# Antibody mutants against a DUF2794 domain-containing protein

The target is a DUF2794 domain-containing protein from Alphaproteobacteria: MKKLKLIINNDKRNFTKNTFFVKKEMQTILNLYAKMVSSGQWKDYGLSIGPKEVSFDFYQRSSDKPVYKILKNFSPKHDNEKFLLKDKNGFIIERSSNLNLLIKKRNWLKLKTVG

The starting antibody Fv, numbered sequentially along its heavy (H:) and light (L:) chains: VH: EVQLVESGGGLVQPGGSLRLSCAASGFDVEFFSMNWVRQAPGKGLEWVGEITPKVKGSTTHYAESVKGRFTISRDDSKNSLYLQMNSLKTEDTAVYYCARIPTGRGGFGGMDLPQAPWGQGTTVTVSS VL: DIVMTQTPLSLSVTPGQPASISCKSSQSVLYNNRHTYLNWVLQKPGQSPQRLIYEVSNRSSGVPDRFSGSGSGTDFTLKISRVEAEDVGVYYCMQSYGNPTFGQGTKLEIK

Backbone model:
């Protein structure tokens, strides 16, 4: 009996470390998210999944575009582009081979909210 | 490979208790809204309850028909979901599935990945 | 809770012919003007449910492109462009904007 949930056109599509965030990366990103929600600066997050990258998208207001994205590249051109931080306009504002360093480069709690 | 496997079903008398387990592999349950859904013999699907992601406080929510009798919990170290069923009634007779279903209150962290696994189900029969 | 109403409740289709299932929700399932929490689930005979469509129109991995979803507001449709024998089963629409609720199911049979 054939299963409908088999990945027919995408044999490489498994949720291994090369197609998604690993557990420690998820914890690191969601710890940042929890901190930013607690401070009132962010309201929600989402995921974007593409063929060469995945990202967490963070929202300050429910109807707006994401204010920040943390993106993991699976085939970066340079090692320091494995993780990217993008702003709401899509510009890369931080990059690193190390997710913890990417996050530590900014003082997140001093970011202003628009009332 | 992403999988959910339920266990713990069986035959129990009305008023009795039973604990169902759901073991997950290929993803970490702490990051997603996890749900129990049941199907009585010959009937459609009925949502039973949800536990929200850890970052959303691991809050639990239940269908009115089971509220006060059923309790959902999650053990992140075992990557497992549980359904404690107390004060069972004959109308609780069903196949019980665990499923990763994003919900509005689970936030975008409960958002659908392209894979949306359901388990194979475990059968609970409540009969004298 | 949000009530989901499916029509028809039963379909008998000649192989190769199209099929269409309608689903109505008792209220909007659009979250924050961004995400419509409307899904389609198939349960084949003797099998567990499997998701076909999420967020109205996105096919889950492994779902053939003959399945398509559409709709907005409270009105949603699942279409199968050419029914095959393996498509037999019960199709449920399901919302998860609030507490998840399912339609009654549409049983699809081959004529």
């Amino acid at each position: 009996m054939k299963k409908l949930k088999l990945i027919i056109n995408n044999d490489k599509r498994n949720f291994t470390k090369n197609t998604f965030f690993v557990k420690k990366e998820m914890q690191t990103i969601l710890n940042l998210y929890a901190k930013m929600v607690s401070s009132g600066q962010w309201k929600d997050y989402g995921l974007s999944i593409g063929p060469k990258e995945v990202s967490f998208d963070f929202y300050q207001r429910s109807s707006d575009k994401p204010v920040y994205k943390i993106l993991k590249n699976f085939s970066p051109k340079h090692d320091n582009e494995k993780f990217l931080l993008k702003d709401k306009n899509g510009f890369i504002i931080e990059r690193s081979s190390n997710l913890n360093l990417l996050i530590k480069k900014r003082n997140w709690l001093k970011l202003k909210t628009v009332g | 490979e992403v999988q959910l496997v339920e266990s713990g079903g069986g035959l129990v008398q009305p008023g009795g208790s039973l604990r169902l387990s759901c073991a997950a592999s290929g993803f970490d349950v702490e990051f997603f809204s996890m749900n129990w859904v049941r199907q009585a013999p010959g009937k459609g699907l009925e949502w039973v309850g949800e536990i929200t992601p850890k970052v959303k406080g691991s809050t639990t929510h239940y269908a009115e028909s089971v509220k006060g009798r059923f309790t959902i919990s999650r053990d992140d170290s075992k990557n497992s979901l549980y359904l404690q069923m107390n004060s069972l009634k004959t109308e609780d007779t069903a196949v019980y599935y665990c499923a990763r279903i994003p919900t509005g209150r689970g936030g975008f962290g409960g958002m659908d990945l392209p894979q949306a696994p359901w388990g194979q189900g475990t059968t609970v029969t409540v009969s004298s | 809770d949000i009530v989901m109403t499916q029509t028809p409740l039963s379909l008998s289709v000649t192989p190769g012919q199209p099929a269409s299932i309608s689903c109505k929700s008792s209220q909007s399932v659009l979250y924050n003007n961004r995400h419509t929490y409307l899904n389609w689930v198939l349960q084949k005979p003797g099998q567990s449910p499997q998701r076909l469509i999420y967020e109205v129109s996105n096919r889950s991995s492994g779902v053939p492109d003959r399945f398509s979803g559409s709709g907005s507001g409270t009105d949603f449709t699942l279409k199968i462009s050419r029914v095959e024998a393996e498509d037999v089963g019960v199709y449920y629409c399901m919302q998860s904007y609030g507490n998840p609720t399912f339609g009654q199911g549409t049983k699809l049979e081959i004529k």

All structures and outcomes here are model predictions, untested by experiment.

## Mutant 1

L:Asn32 touches target Ser62, while L:Arg34 lies against target Tyr59 and hydrogen-bonds to Ser62's backbone. What do L:Asn32→Ser and L:Arg34→Thr do to binding?

Predicted binding is essentially unaltered, so we keep the start. Serine still touches Ser62, threonine only grazes it, and the shifted pose separates H:Met111 from target Leu47. Neither original side chain seems essential.

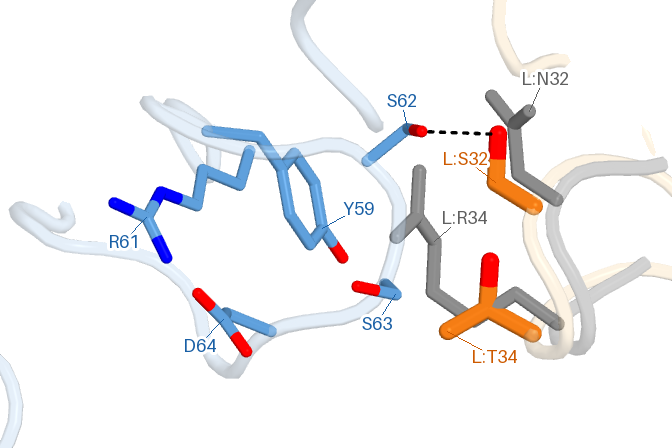
L:Asn32→Ser and L:Arg34→Thr near target Tyr59 and Ser62, with old side chains gray, new ones orange and target residues blue. Each close-up shows one of several predicted models, with close polar atoms joined by dashes; the text follows the consensus of the predictions, so the two can differ.

## Mutant 2

H:Phe31 rests on the target's helical Lys23, Met26, Gln27 and Leu30, and H:Gly109 grazes target Tyr45. How would you classify H:Phe31→Lys and H:Gly109→Tyr, with L:Arg34→Leu at the Tyr59 contact?

Strongly affinity-reducing, the model predicts. No reliable pose emerges. Losing the aromatic ring is a plausible cause, though three mutations share suspicion.

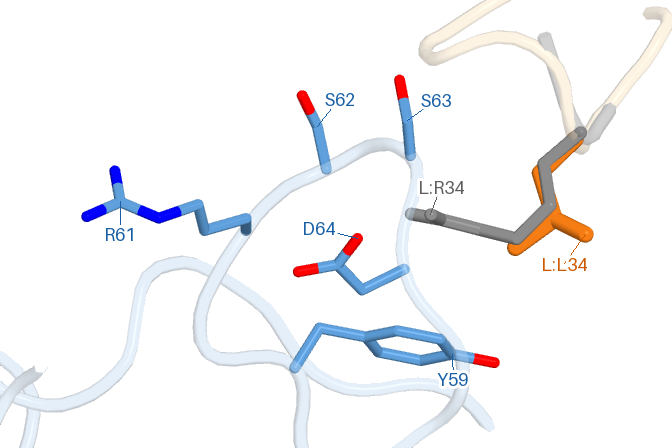
L:Arg34→Leu near target Tyr59 and Ser62, overlaid on the earlier pose.

## Mutant 3

At those same helix and Tyr59 contacts, how do H:Phe31→Asp and L:Arg34→Ser affect binding strength?

Predicted strength falls sharply, again without a dependable pose. A small, charged aspartate probably covers target Met26 and Leu30 poorly.

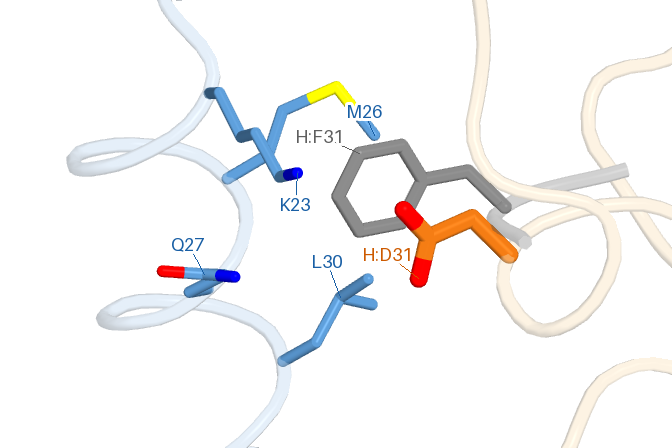
H:Phe31→Asp with target Lys23, Met26, Gln27 and Leu30.

## Mutant 4

In the third heavy-chain binding loop, H:Gly104 has no lasting contact, and H:Phe108 lies on target strand residues Tyr45 and Gly46. What follows from H:Gly104→Pro and H:Phe108→Gly?

Predicted binding is enhanced, making this the best design so far. The pose shifts, H:Gly108 hydrogen-bonds backbone to backbone with target Leu47, and L:Asn32 bonds to target Ser62's backbone. Removing the ring may let the loop approach the strand, while proline may stiffen it.

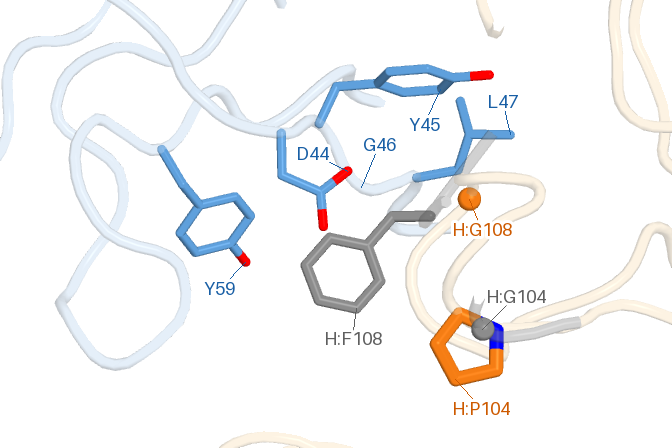
H:Gly104→Pro and H:Phe108→Gly with target Tyr45, Gly46 and Leu47.

## Mutant 5

H:Leu113 contacts target Phe15 and Phe20, H:Gln115 skims target Arg13 and nearby residues, and L:Asn32 meets target Ser62 and Ser63. Are H:Leu113→Ile, H:Gln115→Glu and L:Asn32→Arg together enhancing, reducing or neutral?

Affinity-reducing, by prediction. Isoleucine moves to target Ile49, glutamate remains peripheral, and both L:Arg32 and L:Arg34 lack the earlier bonds to Ser62's backbone. That rearrangement may explain the cost.

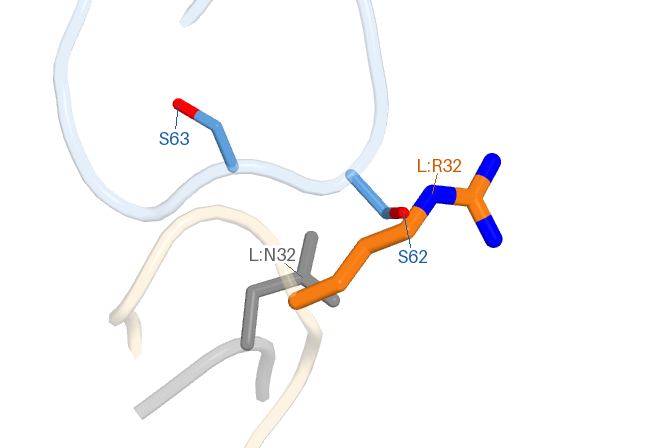
L:Asn32→Arg beside target Ser62 and Ser63.

## Mutant 6

H:Phe31 covers the helix, H:Ala116 has no stable partner, and L:Arg34 hydrogen-bonds to target Tyr59, Ser62 and Asp64. What is the impact of H:Phe31→Tyr, H:Ala116→Val and L:Arg34→Glu?

Computed binding strength drops steeply, and the pose is uncertain. Tyrosine's hydroxyl may fit the helix badly, or glutamate may repel Asp64; we cannot separate these effects.

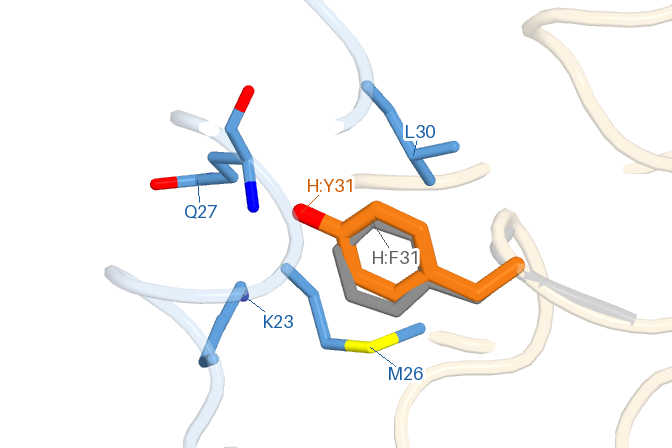
H:Phe31→Tyr near target Met26 and Leu30, overlaid on the earlier pose.

## Mutant 7

H:Gly106 and H:Pro114 brush target Tyr45 and Ile49 respectively, while H:Ala116 is unengaged. What happens with H:Gly106→Arg, H:Pro114→Gly and H:Ala116→Asp?

Modelled binding is reduced. None of the replacements finds a lasting partner. H:Leu113 gains target Leu47, but H:Val2 leaves target Phe15 and L:Arg34 loses its Ser62 bond, suggesting an indirect effect through loop shape.

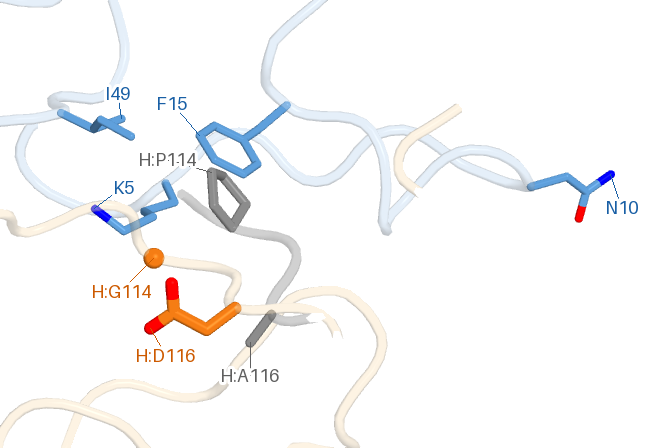
H:Pro114→Gly and H:Ala116→Asp with target Phe15 and Ile49.

## Mutant 8

H:Lys56 hydrogen-bonds to target Tyr33 and forms a salt bridge with target Asp44; L:Arg34 holds Tyr59 and the adjoining target loop. How would you class H:Lys56→Glu with L:Arg34→Trp?

As strongly affinity-reducing in the model, with no trustworthy pose. Glutamate probably repels Asp44, although bulky tryptophan could contribute.

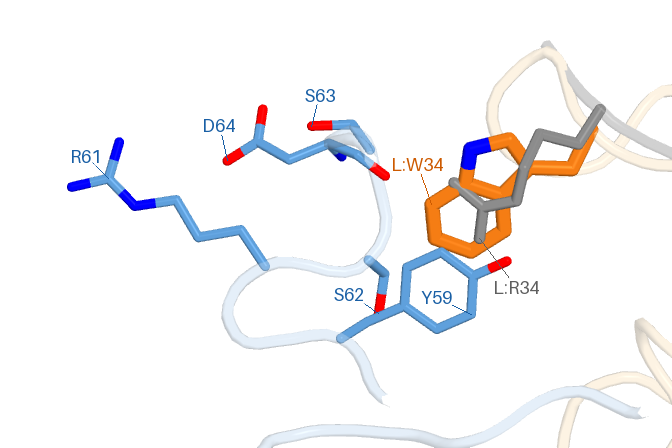
L:Arg34→Trp near target Tyr59 and Asp64, overlaid on the earlier pose.

## Mutant 9

H:Gly109 skims target Tyr45 through Leu47, H:Ala116 is unengaged, and L:Arg34 bonds around Tyr59. How does strength respond to H:Gly109→Met, H:Ala116→Gln and L:Arg34→Tyr?

Predicted binding strength decreases. Methionine meets Tyr45 and tyrosine meets Tyr59, but arginine's hydrogen bonds disappear, and H:Val55 and H:Lys56 lose target Tyr33. Added bulk may displace the heavy chain.

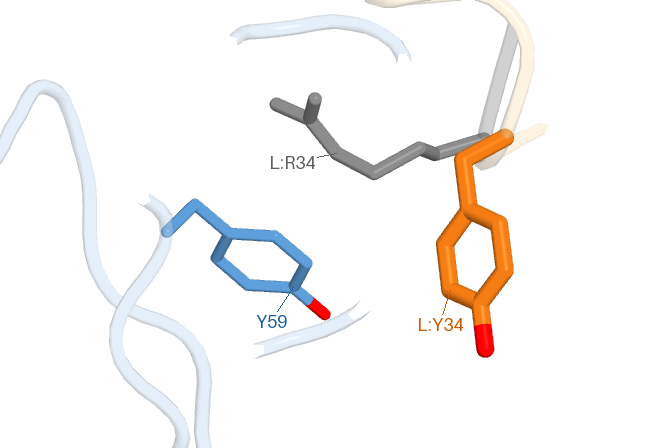
L:Arg34→Tyr beside target Tyr59, with the old binder overlaid on the new pose.

## Mutant 10

H:Asp112 hardly reaches target Ile49. What is the consequence of H:Asp112→Ser alone?

Enhanced binding is predicted, and we carry serine forward. It too only grazes Ile49, so local contacts do not explain the gain. In the shifted pose, H:Gln115 bonds to target Arg13's backbone and H:Val2 leaves target Phe15.

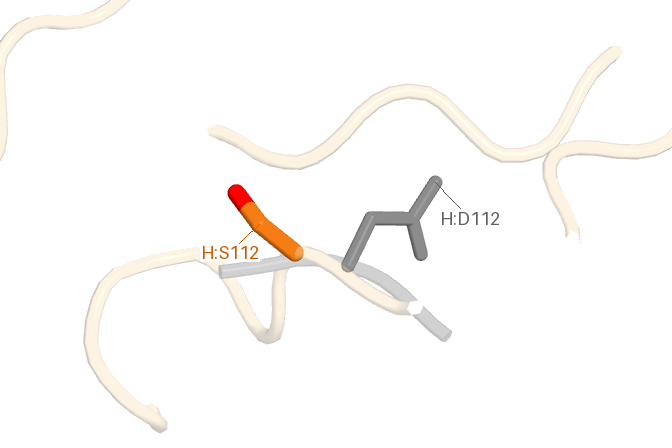
H:Asp112→Ser, with no target residue near enough to draw.

## Mutant 11

L:Asn32 touches target Ser62 and bonds to its backbone. In which class does L:Asn32→Gly belong?

Roughly neutral for predicted affinity, so asparagine stays. Glycine merely brushes target Ser62 and Ser63, and H:Gly108 loses a backbone bond to target Tyr45. Asparagine's bond appears dispensable.

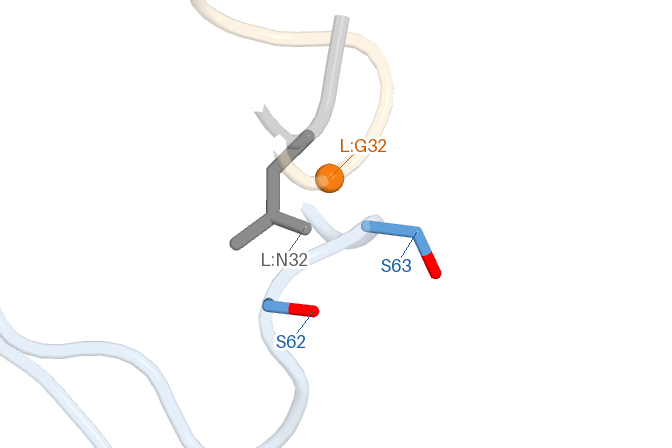
L:Asn32→Gly beside target Ser62 and Ser63.

## Mutant 12

H:Lys56 engages target Tyr33 and Asp44, H:Ser112 grazes target Ile49, and H:Gln115 bonds to target Arg13. What impact do H:Lys56→Arg, H:Ser112→Asn and H:Gln115→Asp have?

Computed binding strength increases, and all three join the best design so far. Arginine keeps lysine's partners and also lies against target Tyr45, while aspartate has no lasting contact. H:Asn112 touches target Ser48 and pairs its backbone with those of target Leu47 and Ile49. H:Gly106, H:Gly108 and H:Gly110 gain backbone hydrogen bonds to target Tyr45, Asp44 and Leu47 respectively.

This sheet-like pairing plausibly helps by satisfying exposed backbone groups, but no single mutation can take the credit.

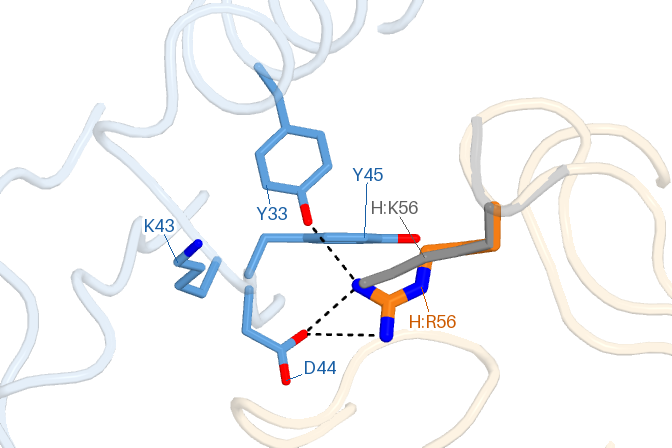
H:Lys56→Arg with target Tyr33, Asp44 and Tyr45.

## Mutant 13

H:Met111 covers target Leu47, and H:Leu113 covers target Leu47 and Ile49. What do H:Met111→Asn and H:Leu113→Gly mean for binding?

Reduced binding is expected. Asparagine hydrogen-bonds to both target residues' backbones, but glycine scarcely reaches Ile49, and H:Arg56 loses its Tyr33 bond. The new polar contacts apparently cannot replace hydrophobic packing.

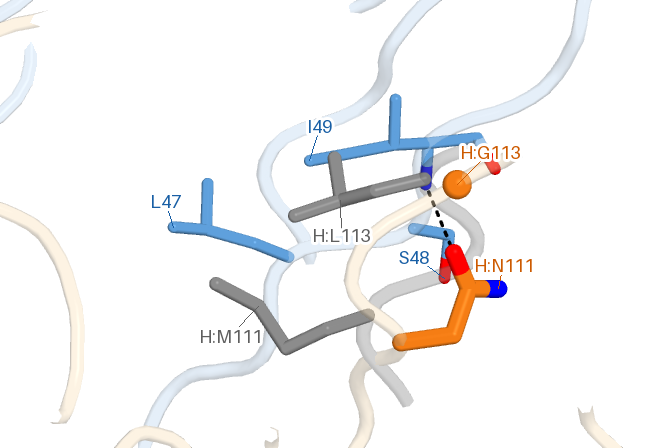
H:Met111→Asn and H:Leu113→Gly near target Leu47 and Ile49, with the old binder overlaid on the new pose.

## Mutant 14

H:Gly109's backbone bonds to target Tyr45 and Tyr59, L:Arg34 holds target Asp64, and L:Ser60 lacks a stable contact. How should we classify H:Gly109→Val, L:Arg34→His and L:Ser60→Gly?

Strongly affinity-reducing, as modelled. Valine retains the Tyr45 bond and touches target Asp44 and Tyr59, while histidine bonds to the backbones of target Ser63 and Asp64. However, H:Arg56 and H:Gly106 lose their Tyr45 interactions. Branched valine may distort the closely fitted loop.

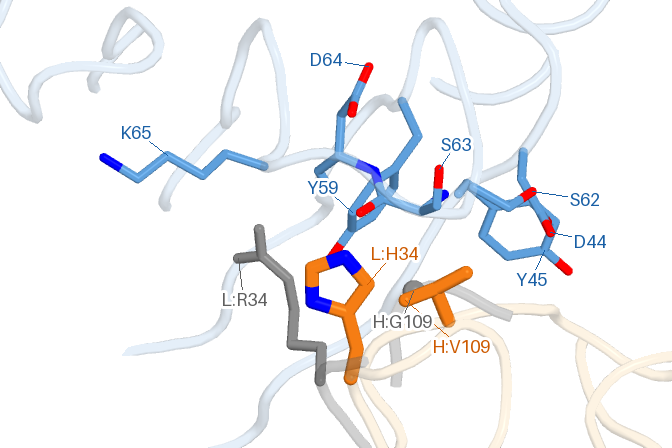
H:Gly109→Val and L:Arg34→His with target Tyr45, Tyr59 and Asp64.

## Mutant 15

H:Gly109 and H:Asn112 pair with the target strand, while L:Arg34 holds Asp64. How do H:Gly109→Val, H:Asn112→Val and L:Arg34→Tyr affect strength?

Predicted binding strength decreases greatly. Both valines only skim the strand, and tyrosine rests on target Tyr59. Lost backbone pairing is the likely cost.

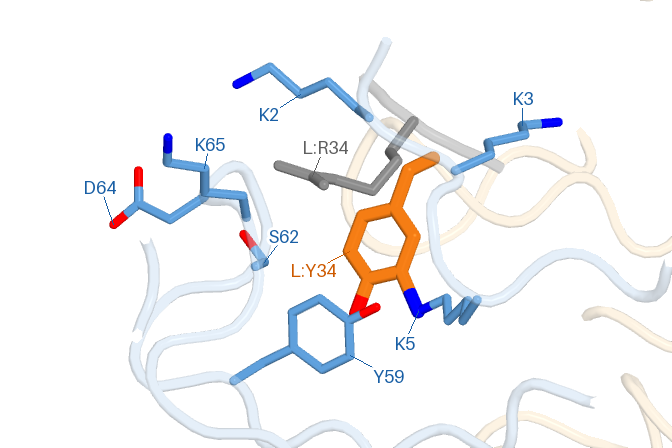
L:Arg34→Tyr with target Tyr59, Ser62 and Asp64.

## Mutant 16

L:Asn32 grazes target Asp64, whose backbone bonds to L:Arg34. What results from L:Asn32→Arg with L:Arg34→Leu?

Modelled binding is about unaltered, and neither mutation is kept. L:Arg32 forms a salt bridge with target Asp44 and touches target Ser62, while leucine contacts Asp64 without the hydrogen bond. Gains and losses may cancel, or both may matter little.

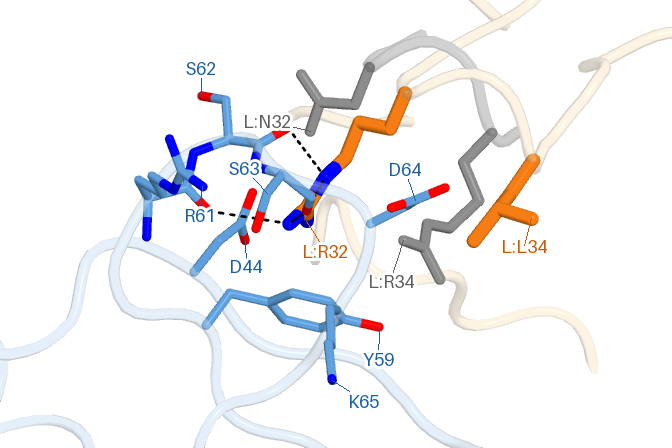
L:Asn32→Arg and L:Arg34→Leu with target Asp44, Ser62 and Asp64.

## What does this target want?

Mutant 12 ranks best overall, with predicted binding far better than the start's. It carries H:Lys56→Arg, H:Gly104→Pro, H:Phe108→Gly, H:Asp112→Asn and H:Gln115→Asp: VH: EVQLVESGGGLVQPGGSLRLSCAASGFDVEFFSMNWVRQAPGKGLEWVGEITPKVRGSTTHYAESVKGRFTISRDDSKNSLYLQMNSLKTEDTAVYYCARIPTPRGGGGGMNLPDAPWGQGTTVTVSS VL: DIVMTQTPLSLSVTPGQPASISCKSSQSVLYNNRHTYLNWVLQKPGQSPQRLIYEVSNRSSGVPDRFSGSGSGTDFTLKISRVEAEDVGVYYCMQSYGNPTFGQGTKLEIK

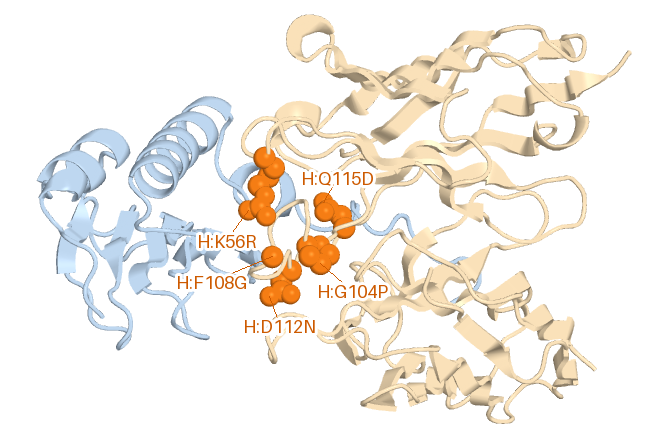
The final complex, with the target pale blue, the binder pale orange and side chains that differ from the start as orange spheres.

The predictions favor an interface carried by the heavy chain. At the target's helix, they favor a hydrophobic ring at H:Phe31, nonpolar H:Val55 against Leu30 and Tyr33, and acidic H:Asp28 and H:Glu30 beside Lys23. A positive side chain, as at H:Arg56, suits target Tyr33 and Asp44.

Along the target strand from Asp44 to Ile49, they favor backbone pairing through H:Gly106, H:Gly108 to H:Gly110, and uncharged H:Asn112, with hydrophobic cover from H:Met111, H:Leu113 and H:Pro114. L:Asn32 and L:Arg34 tolerate some substitution, with no predicted gain.

Judging from combined mutations, the predictions argue against replacing H:Phe31, reversing the charge at H:Arg56, enlarging H:Gly109 or stripping the strand's hydrophobic cover.